Fitting an antibody to a helical face of a halobacterial DUF3194 protein

How does an antibody grip a surface whose side chains are largely comfortable in water? That was the problem posed by this site on the DUF3194 domain-containing protein from Halobacteria. Its helices mixed acidic and polar groups, which are costly to bury without partners, with small residues and a little exposed hydrophobic surface.

The target sequence was: MTSDTDADADVGSETDEPSDETVVQTASDAAEGLIFSRYKQSEVRDYDVTITFEDGVLEVDVYLNAPDEEDGPDPERVADDAALAARQAVDELFADGQ

The starting antibody Fv was: VH: QVQLQESGPGLVKPSETLSLTCTVSGFSISGPFWHWVRQAPGKGLEWLGVIAGGIAKKYNTPFTSRLTISVDTSKNQFSLKLSSVTAADTAVYYCARRGRDFDTHWGQGTLVTVSS VL: EIVLTQSPDFQSVTPKEKVTITCRASQSIVNILHWYQQKPDQSPKLLIKHASTLESGIPSRFSGSGSGTDFTLTINSLEAEDAATYYCQQVDDVPYTFGQGTKLEIK

All the structures and binding effects here were predicted by computation, and none was measured. Numbering runs sequentially along each chain. Antibody residues are marked VH or VL, and the rest belong to the target.

In the starting model, VL D92 hydrogen bonded to the backbone of target Q41 and S42 and to the S42 side chain. Around it, VL V30 lay against S42, VL I32 against Q41 and S42, and VL D93 against K40. VH A52 met G33, VH K58 met S37, and VH R100 formed a salt bridge with E32. A script made each mutant from the best design so far, which I call the parent sequence.

The first mutant changed VH I to F at position 55, VH R to M at position 100 and VL D to H at position 92. These replacements were predicted to be highly detrimental to binding. No reliable pose emerged, so we can only reason from the old contacts. Methionine could not keep the salt bridge to E32, and histidine may have disturbed the hydrogen bonds to Q41 and S42.

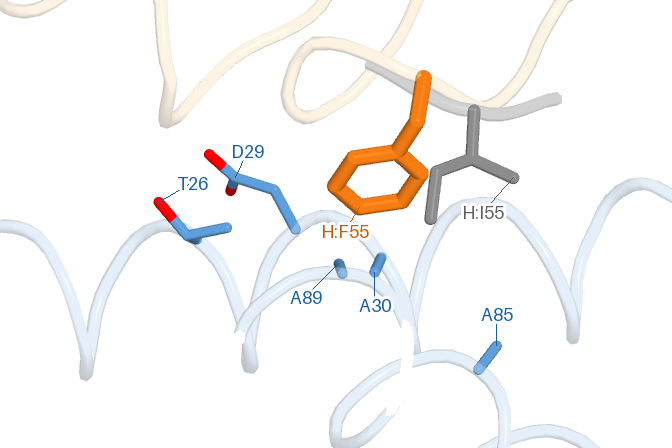
VH I to F at position 55, overlaid on the parent pose, with the old side chain gray, the new one orange and target residues including A30, A85 and A89 blue. Dashes in these pictures mark polar contacts in a single prediction; the text goes by what most predictions agree on, which may be fewer bonds.

Next came VH S to T at position 30, A to K at position 52 and R to T at position 98, with VL V to D at position 30. Modelled binding was greatly diminished, and the pose was uncertain. VH A52 had sat against G33, where a lysine might have buried its charge without a partner.

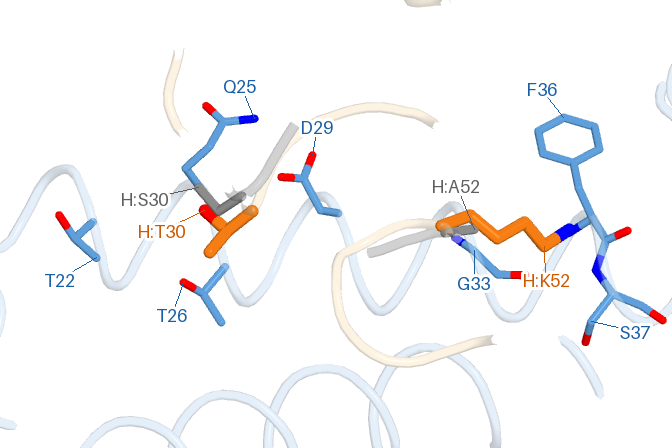
VH A to K at position 52 and S to T at position 30, overlaid on the parent pose near target T26, D29 and G33.

With VH S to D at position 30, G to E at position 31 and R to G at position 98, the antibody was expected to bind worse. It could not be placed reliably, but VH S30 and G31 had both grazed target D29, so the new carboxylates may have been repelled.

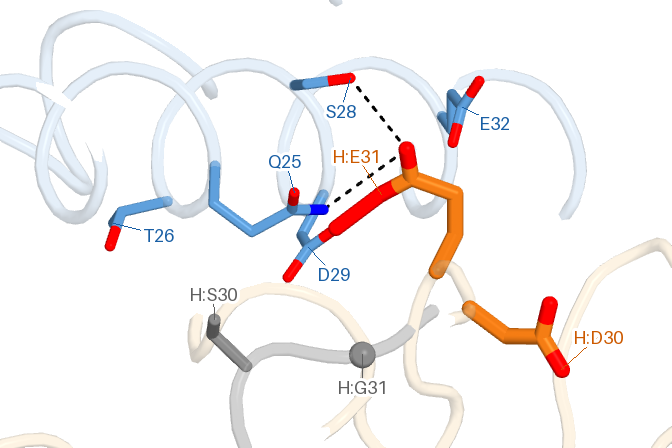
VH G to E at position 31 and S to D at position 30, with target T26, D29 and E32.

With VH F to W at position 33, VH K to E at position 58 and VL D to G at position 92, the mutant ranked far below the parent sequence in predicted binding. Its contacts were unresolved. It had given up both the lysine resting on S37 and the aspartate beside Q41 and S42, and either loss could have mattered.

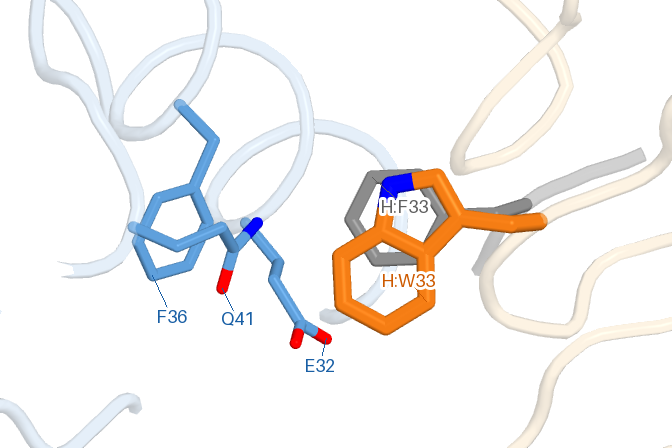
VH F to W at position 33, overlaid on the parent pose near target E32, F36 and Q41.

Another mutant combined VH R to L at position 98 with VL D to P at position 92 and Y to L at position 96. Computed affinity worsened sharply, with no dependable pose. Proline lacks an amide hydrogen and restricts the main chain, which probably suited it poorly to a position that had bonded backbone to backbone with Q41.

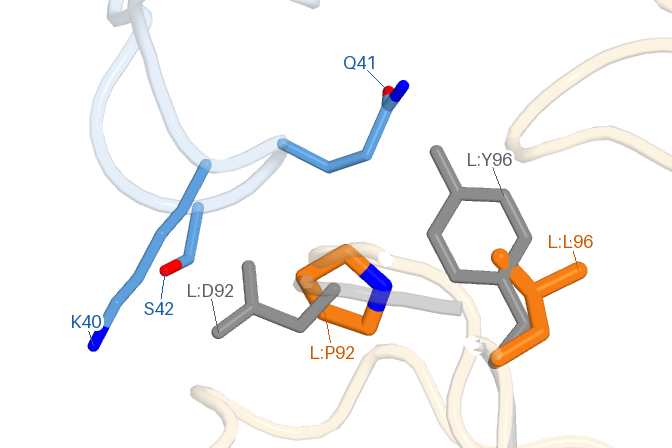
VL D to P at position 92 and Y to L at position 96, overlaid on the parent pose near target K40, Q41 and S42.

Then came VH G to Y at positions 31 and 53, VH A to H at position 56 and VL D to W at position 92. What they did to predicted binding was weaken it severely. The small VH residues had skimmed D29, A30, G33 and S37. Rings may have crowded that helix, as tryptophan may have crowded Q41, though no trustworthy pose showed it.

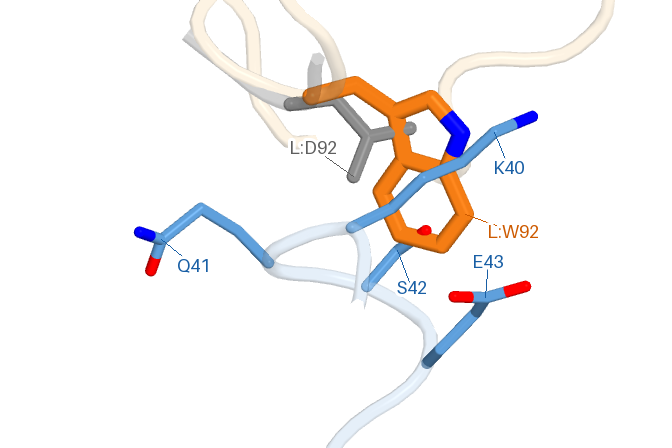
VL D to W at position 92, overlaid on the parent pose near target K40, Q41 and S42.

Changing VH S to R at position 30 and G to H at position 31, with VL V to N at position 30 and Y to H at position 96, was predicted to be very harmful to binding. Arginine near target D29 might seem a natural match, but it did not carry this combination. Without a settled pose, the cause stayed unclear.

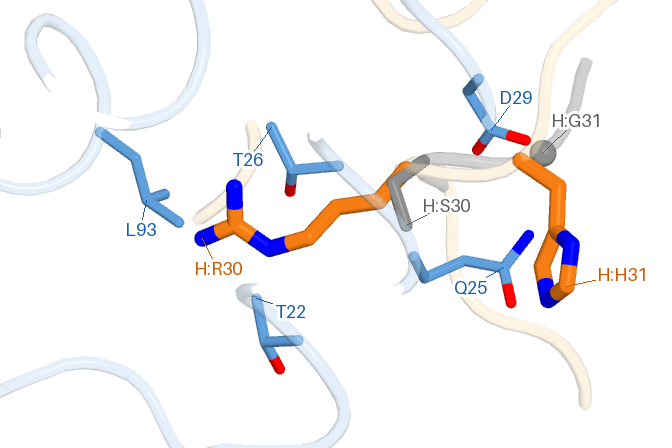
VH S to R at position 30 and G to H at position 31, overlaid on the parent pose near target Q25, T26 and D29.

The next replacements were VH W to F at position 34, A to S at position 52 and T to V at position 104, with VL V to I at position 91. Computed binding was diminished, and the pose was undetermined. Serine added polarity where alanine had met G33. VH W34 and T104 had made no lasting target contact, so any effect there was probably indirect.

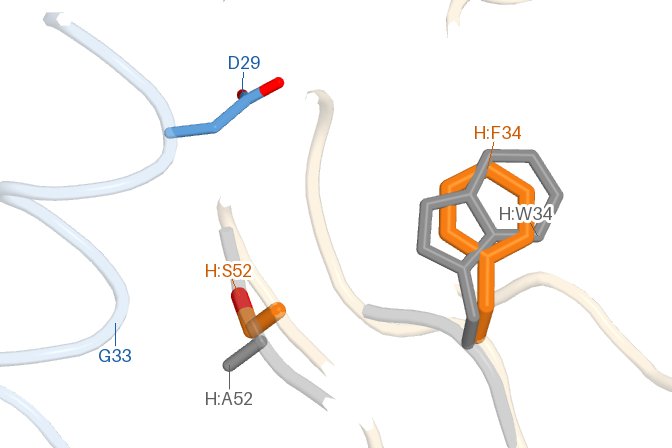
VH A to S at position 52 and W to F at position 34, with target D29 and G33.

With VH A to Y at position 52, VH F to G at position 102 and VL V to I at position 91, the antibody was expected to bind better. Where alanine had reached only G33, VH Y52 spread across G33, F36 and S37. A glycine leaves a shallow hollow on a helix, and the ring plausibly filled it. VH R100 also settled against E32, while VH K58 eased away from S37. VH G102 made no lasting contact and VL I91 still only brushed Q41, so tyrosine was the likeliest contributor, though it was not tested alone. This mutant became the parent sequence.

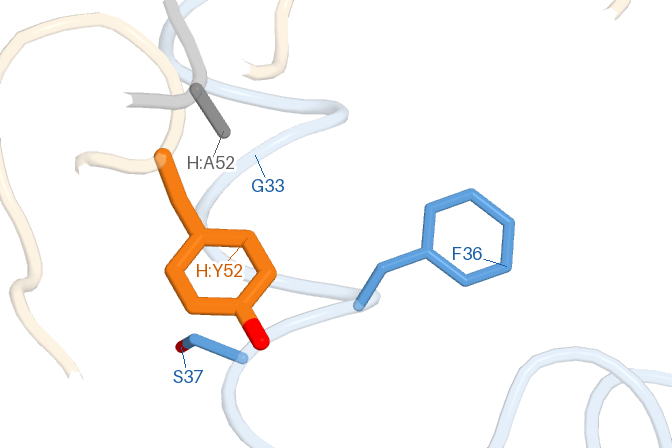
VH A to Y at position 52, with target G33, F36 and S37.

With VH S to R at position 30 and I to Y at position 55, plus VL I to H at position 32 and D to Y at position 92, predicted binding fell far below that of the parent sequence. No firm pose was found. VL I32 and D92 had both held Q41, and that grip may have suffered, while the VH tyrosine may have lacked room near A85 and A89.

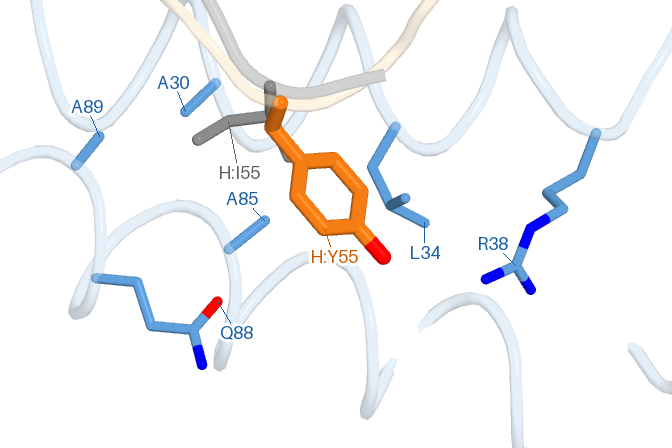
VH I to Y at position 55, overlaid on the parent pose near target A30, A85 and A89.

For VH Y to N at position 52, VH A to L at position 56 and VL I to S at position 91, computed affinity worsened greatly. VH N52 hydrogen bonded to the backbone of D29, VH L56 covered G33 and S37, and VL S91 remained at the edge of Q41. These contacts apparently did not make up for the ring and its contact with F36.

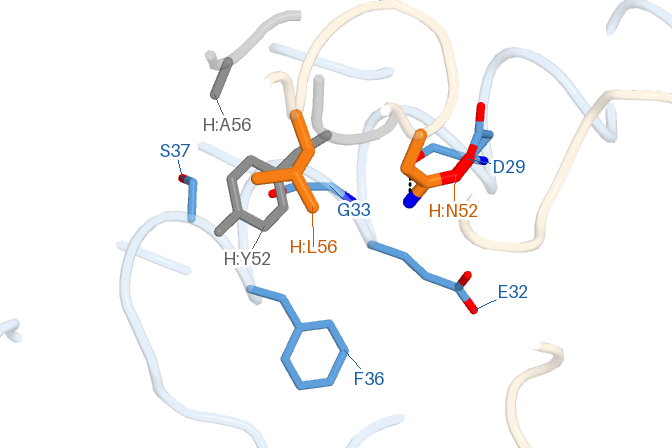
VH Y to N at position 52 and A to L at position 56, with target D29, G33, F36 and S37.

The effect of VH S to P at position 28, I to V at position 29 and P to A at position 32, with VL I to F at position 32, was to weaken modelled binding. In a shifted pose, VH P28 gained contact with T26 and L93, and VL F32 reached S42 as well as Q41. However, VH V29 and A32 lost their predecessors' light contacts, and VH G31 lost its backbone hydrogen bond to D29. Those losses may have outweighed the added packing.

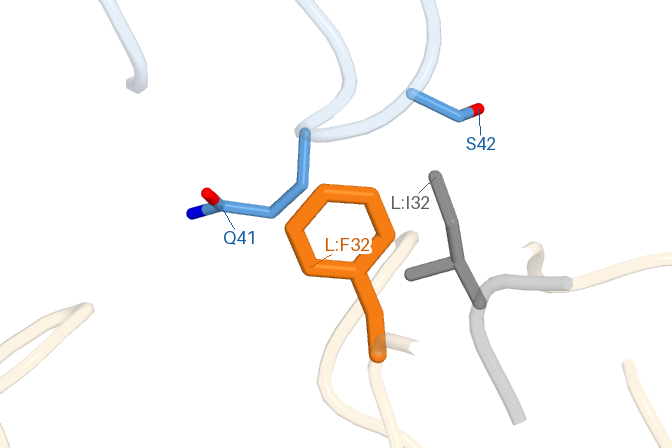
VL I to F at position 32, with target Q41 and S42.

Changing VH Y to I at position 52, along with VL V to S at position 30, N to D at position 31 and I to V at position 91, was predicted to be detrimental to binding. VH I52 kept G33 and F36 but missed S37, and VL S30 scarcely reached S42. The VH G31 bond to D29 also disappeared, suggesting a generally looser fit.

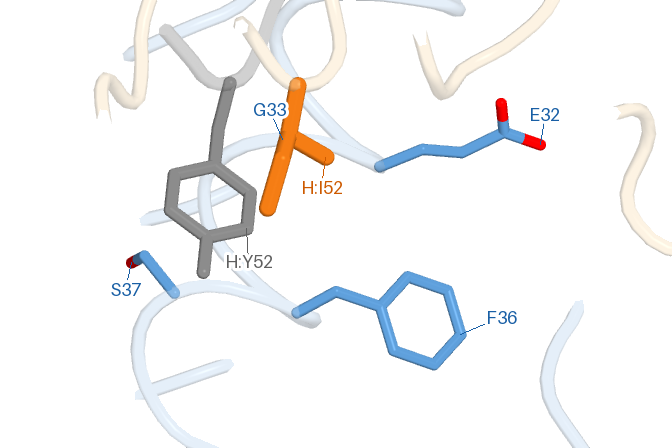
VH Y to I at position 52, with target G33, F36 and S37.

Next were VH P to A at position 32, Y to S at position 52 and R to Q at position 98, with VL I to V at position 91. Predicted binding was much diminished. The pose moved, giving backbone hydrogen bonds from VH A32 to D29 and from VL V91 to Q41. Yet VH S52 only grazed G33, and the salt bridge to E32, the VH G31 bond and the VL V30 contact with S42 were gone. The new bonds seemed poor compensation.

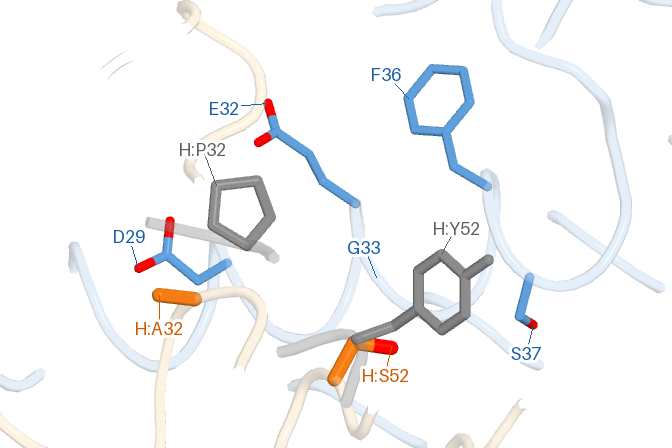
VH Y to S at position 52 and P to A at position 32, with target D29, G33 and F36.

With VH G to Y at position 53 and K to Y at position 58, plus VL Q to S at position 27 and D to Q at position 93, the antibody was expected to bind far worse. Its placement was uncertain. VH G53 had lain by D29, A30 and G33, perhaps leaving no space for a ring, and glutamine removed a negative charge beside K40.

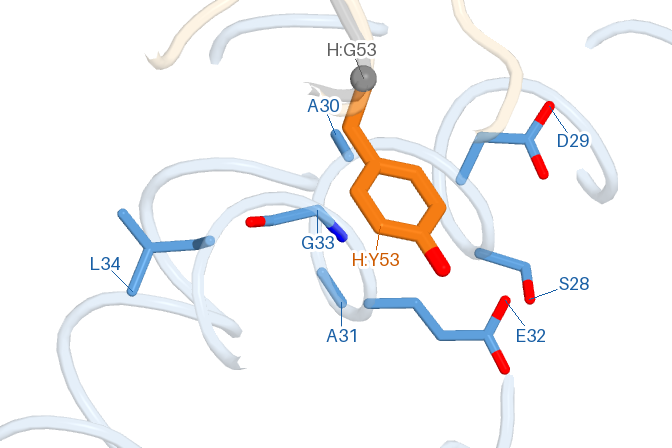
VH G to Y at position 53, overlaid on the parent pose near target D29, A30 and G33.

With VH P to K at position 32, VH Y to M at position 52 and VL I to Y at position 32, the mutant ranked below the parent sequence in computed binding. VH M52 kept the tyrosine's partners, VL Y32 added S42, and VH K58 gained a hydrogen bond to the backbone of S37, while VH K32 only brushed D29. The contacts did not explain the decline.

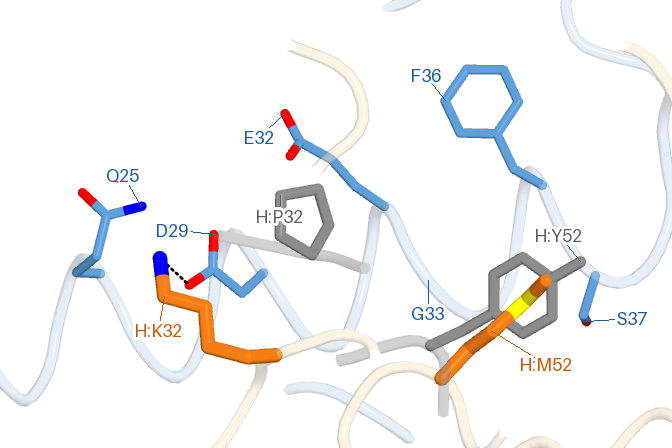
VH Y to M at position 52 and P to K at position 32, with target D29, G33, F36 and S37.

For VH S to P at position 28, F to N at position 33 and R to F at position 100, with VL I to F at position 32, predicted affinity improved greatly. VH R100 had formed salt bridges with D29 and E32, whereas VH F100 lay across E32, G33, F36 and Q41. VH N33 gave up the old ring's contact with F36, perhaps making room for the new one. Exposed salt bridges often gain little over hydration, so burying a ring may have been a profitable exchange.

As the pose shifted, VH P28 met T22 and L93, VH F27 met T22 and Q25, and VH S30 met A89. VL F32 covered Q41 and S42, although VL V30 left S42 and VH G31 lost its bond to D29. VH P28 and VL F32 had already appeared in a losing mutant, so their value may have depended on their neighbors. All four replacements were kept.

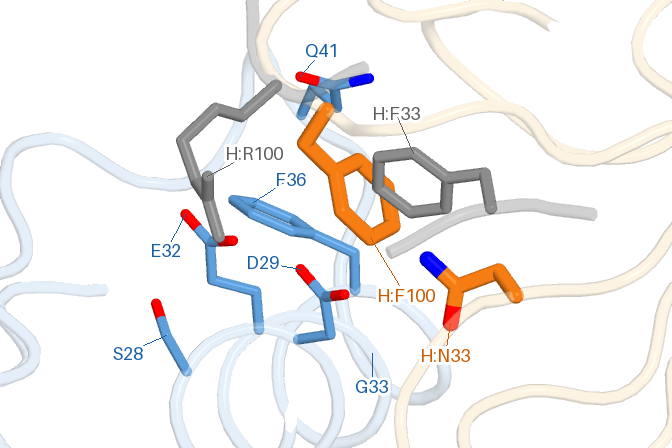
VH R to F at position 100 and F to N at position 33, with target E32, G33, F36 and Q41.

That mutant was the best design overall, with a confidently modelled interface and predicted binding far better than at the start. It carried VH P28, N33, Y52, F100 and G102, and VL F32 and I91.

Its sequence was: VH: QVQLQESGPGLVKPSETLSLTCTVSGFPISGPNWHWVRQAPGKGLEWLGVIYGGIAKKYNTPFTSRLTISVDTSKNQFSLKLSSVTAADTAVYYCARRGFDGDTHWGQGTLVTVSS VL: EIVLTQSPDFQSVTPKEKVTITCRASQSIVNFLHWYQQKPDQSPKLLIKHASTLESGIPSRFSGSGSGTDFTLTINSLEAEDAATYYCQQIDDVPYTFGQGTKLEIK

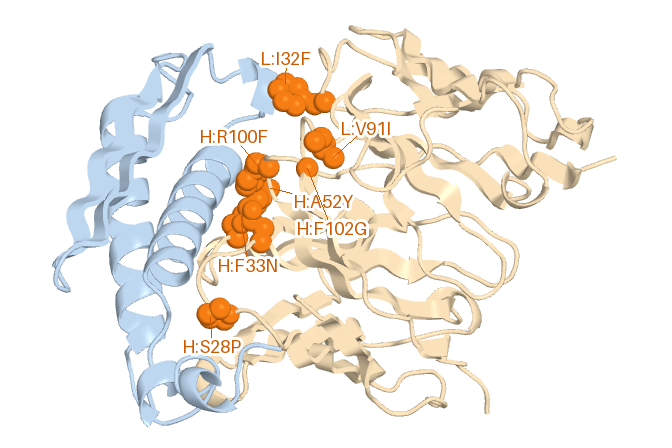
The whole final complex, with the target pale blue, the antibody pale orange and the side chains that differ from the start as orange spheres.

So what did this target want? The predictions favored aromatic rings over the patch around G33 and F36, supplied by VH Y52 and F100. They favored keeping VL D92 hydrogen bonded to Q41 and S42, supported by the ring of VL F32, a backbone hydrogen bond between VL I91 and Q41, and VL D93 against K40. Nonpolar VH F27, P28 and I55 extended the interface toward T22, L93 and A85. Target acids still found partners, with VH R97 bridging to D29 and VH T73 hydrogen bonding to E92.

The predictions disfavored every mutant that replaced VL D92 or VH Y52, put a larger residue in place of VH G31 or G53, or added acids beside target D29. Because the replacements always came in groups, these remained patterns rather than isolated effects. Together they favored a binder that laid rings over the helix's small hydrophobic patch, stayed small where its loops passed close, and preserved the hydrogen bonds to Q41 and S42.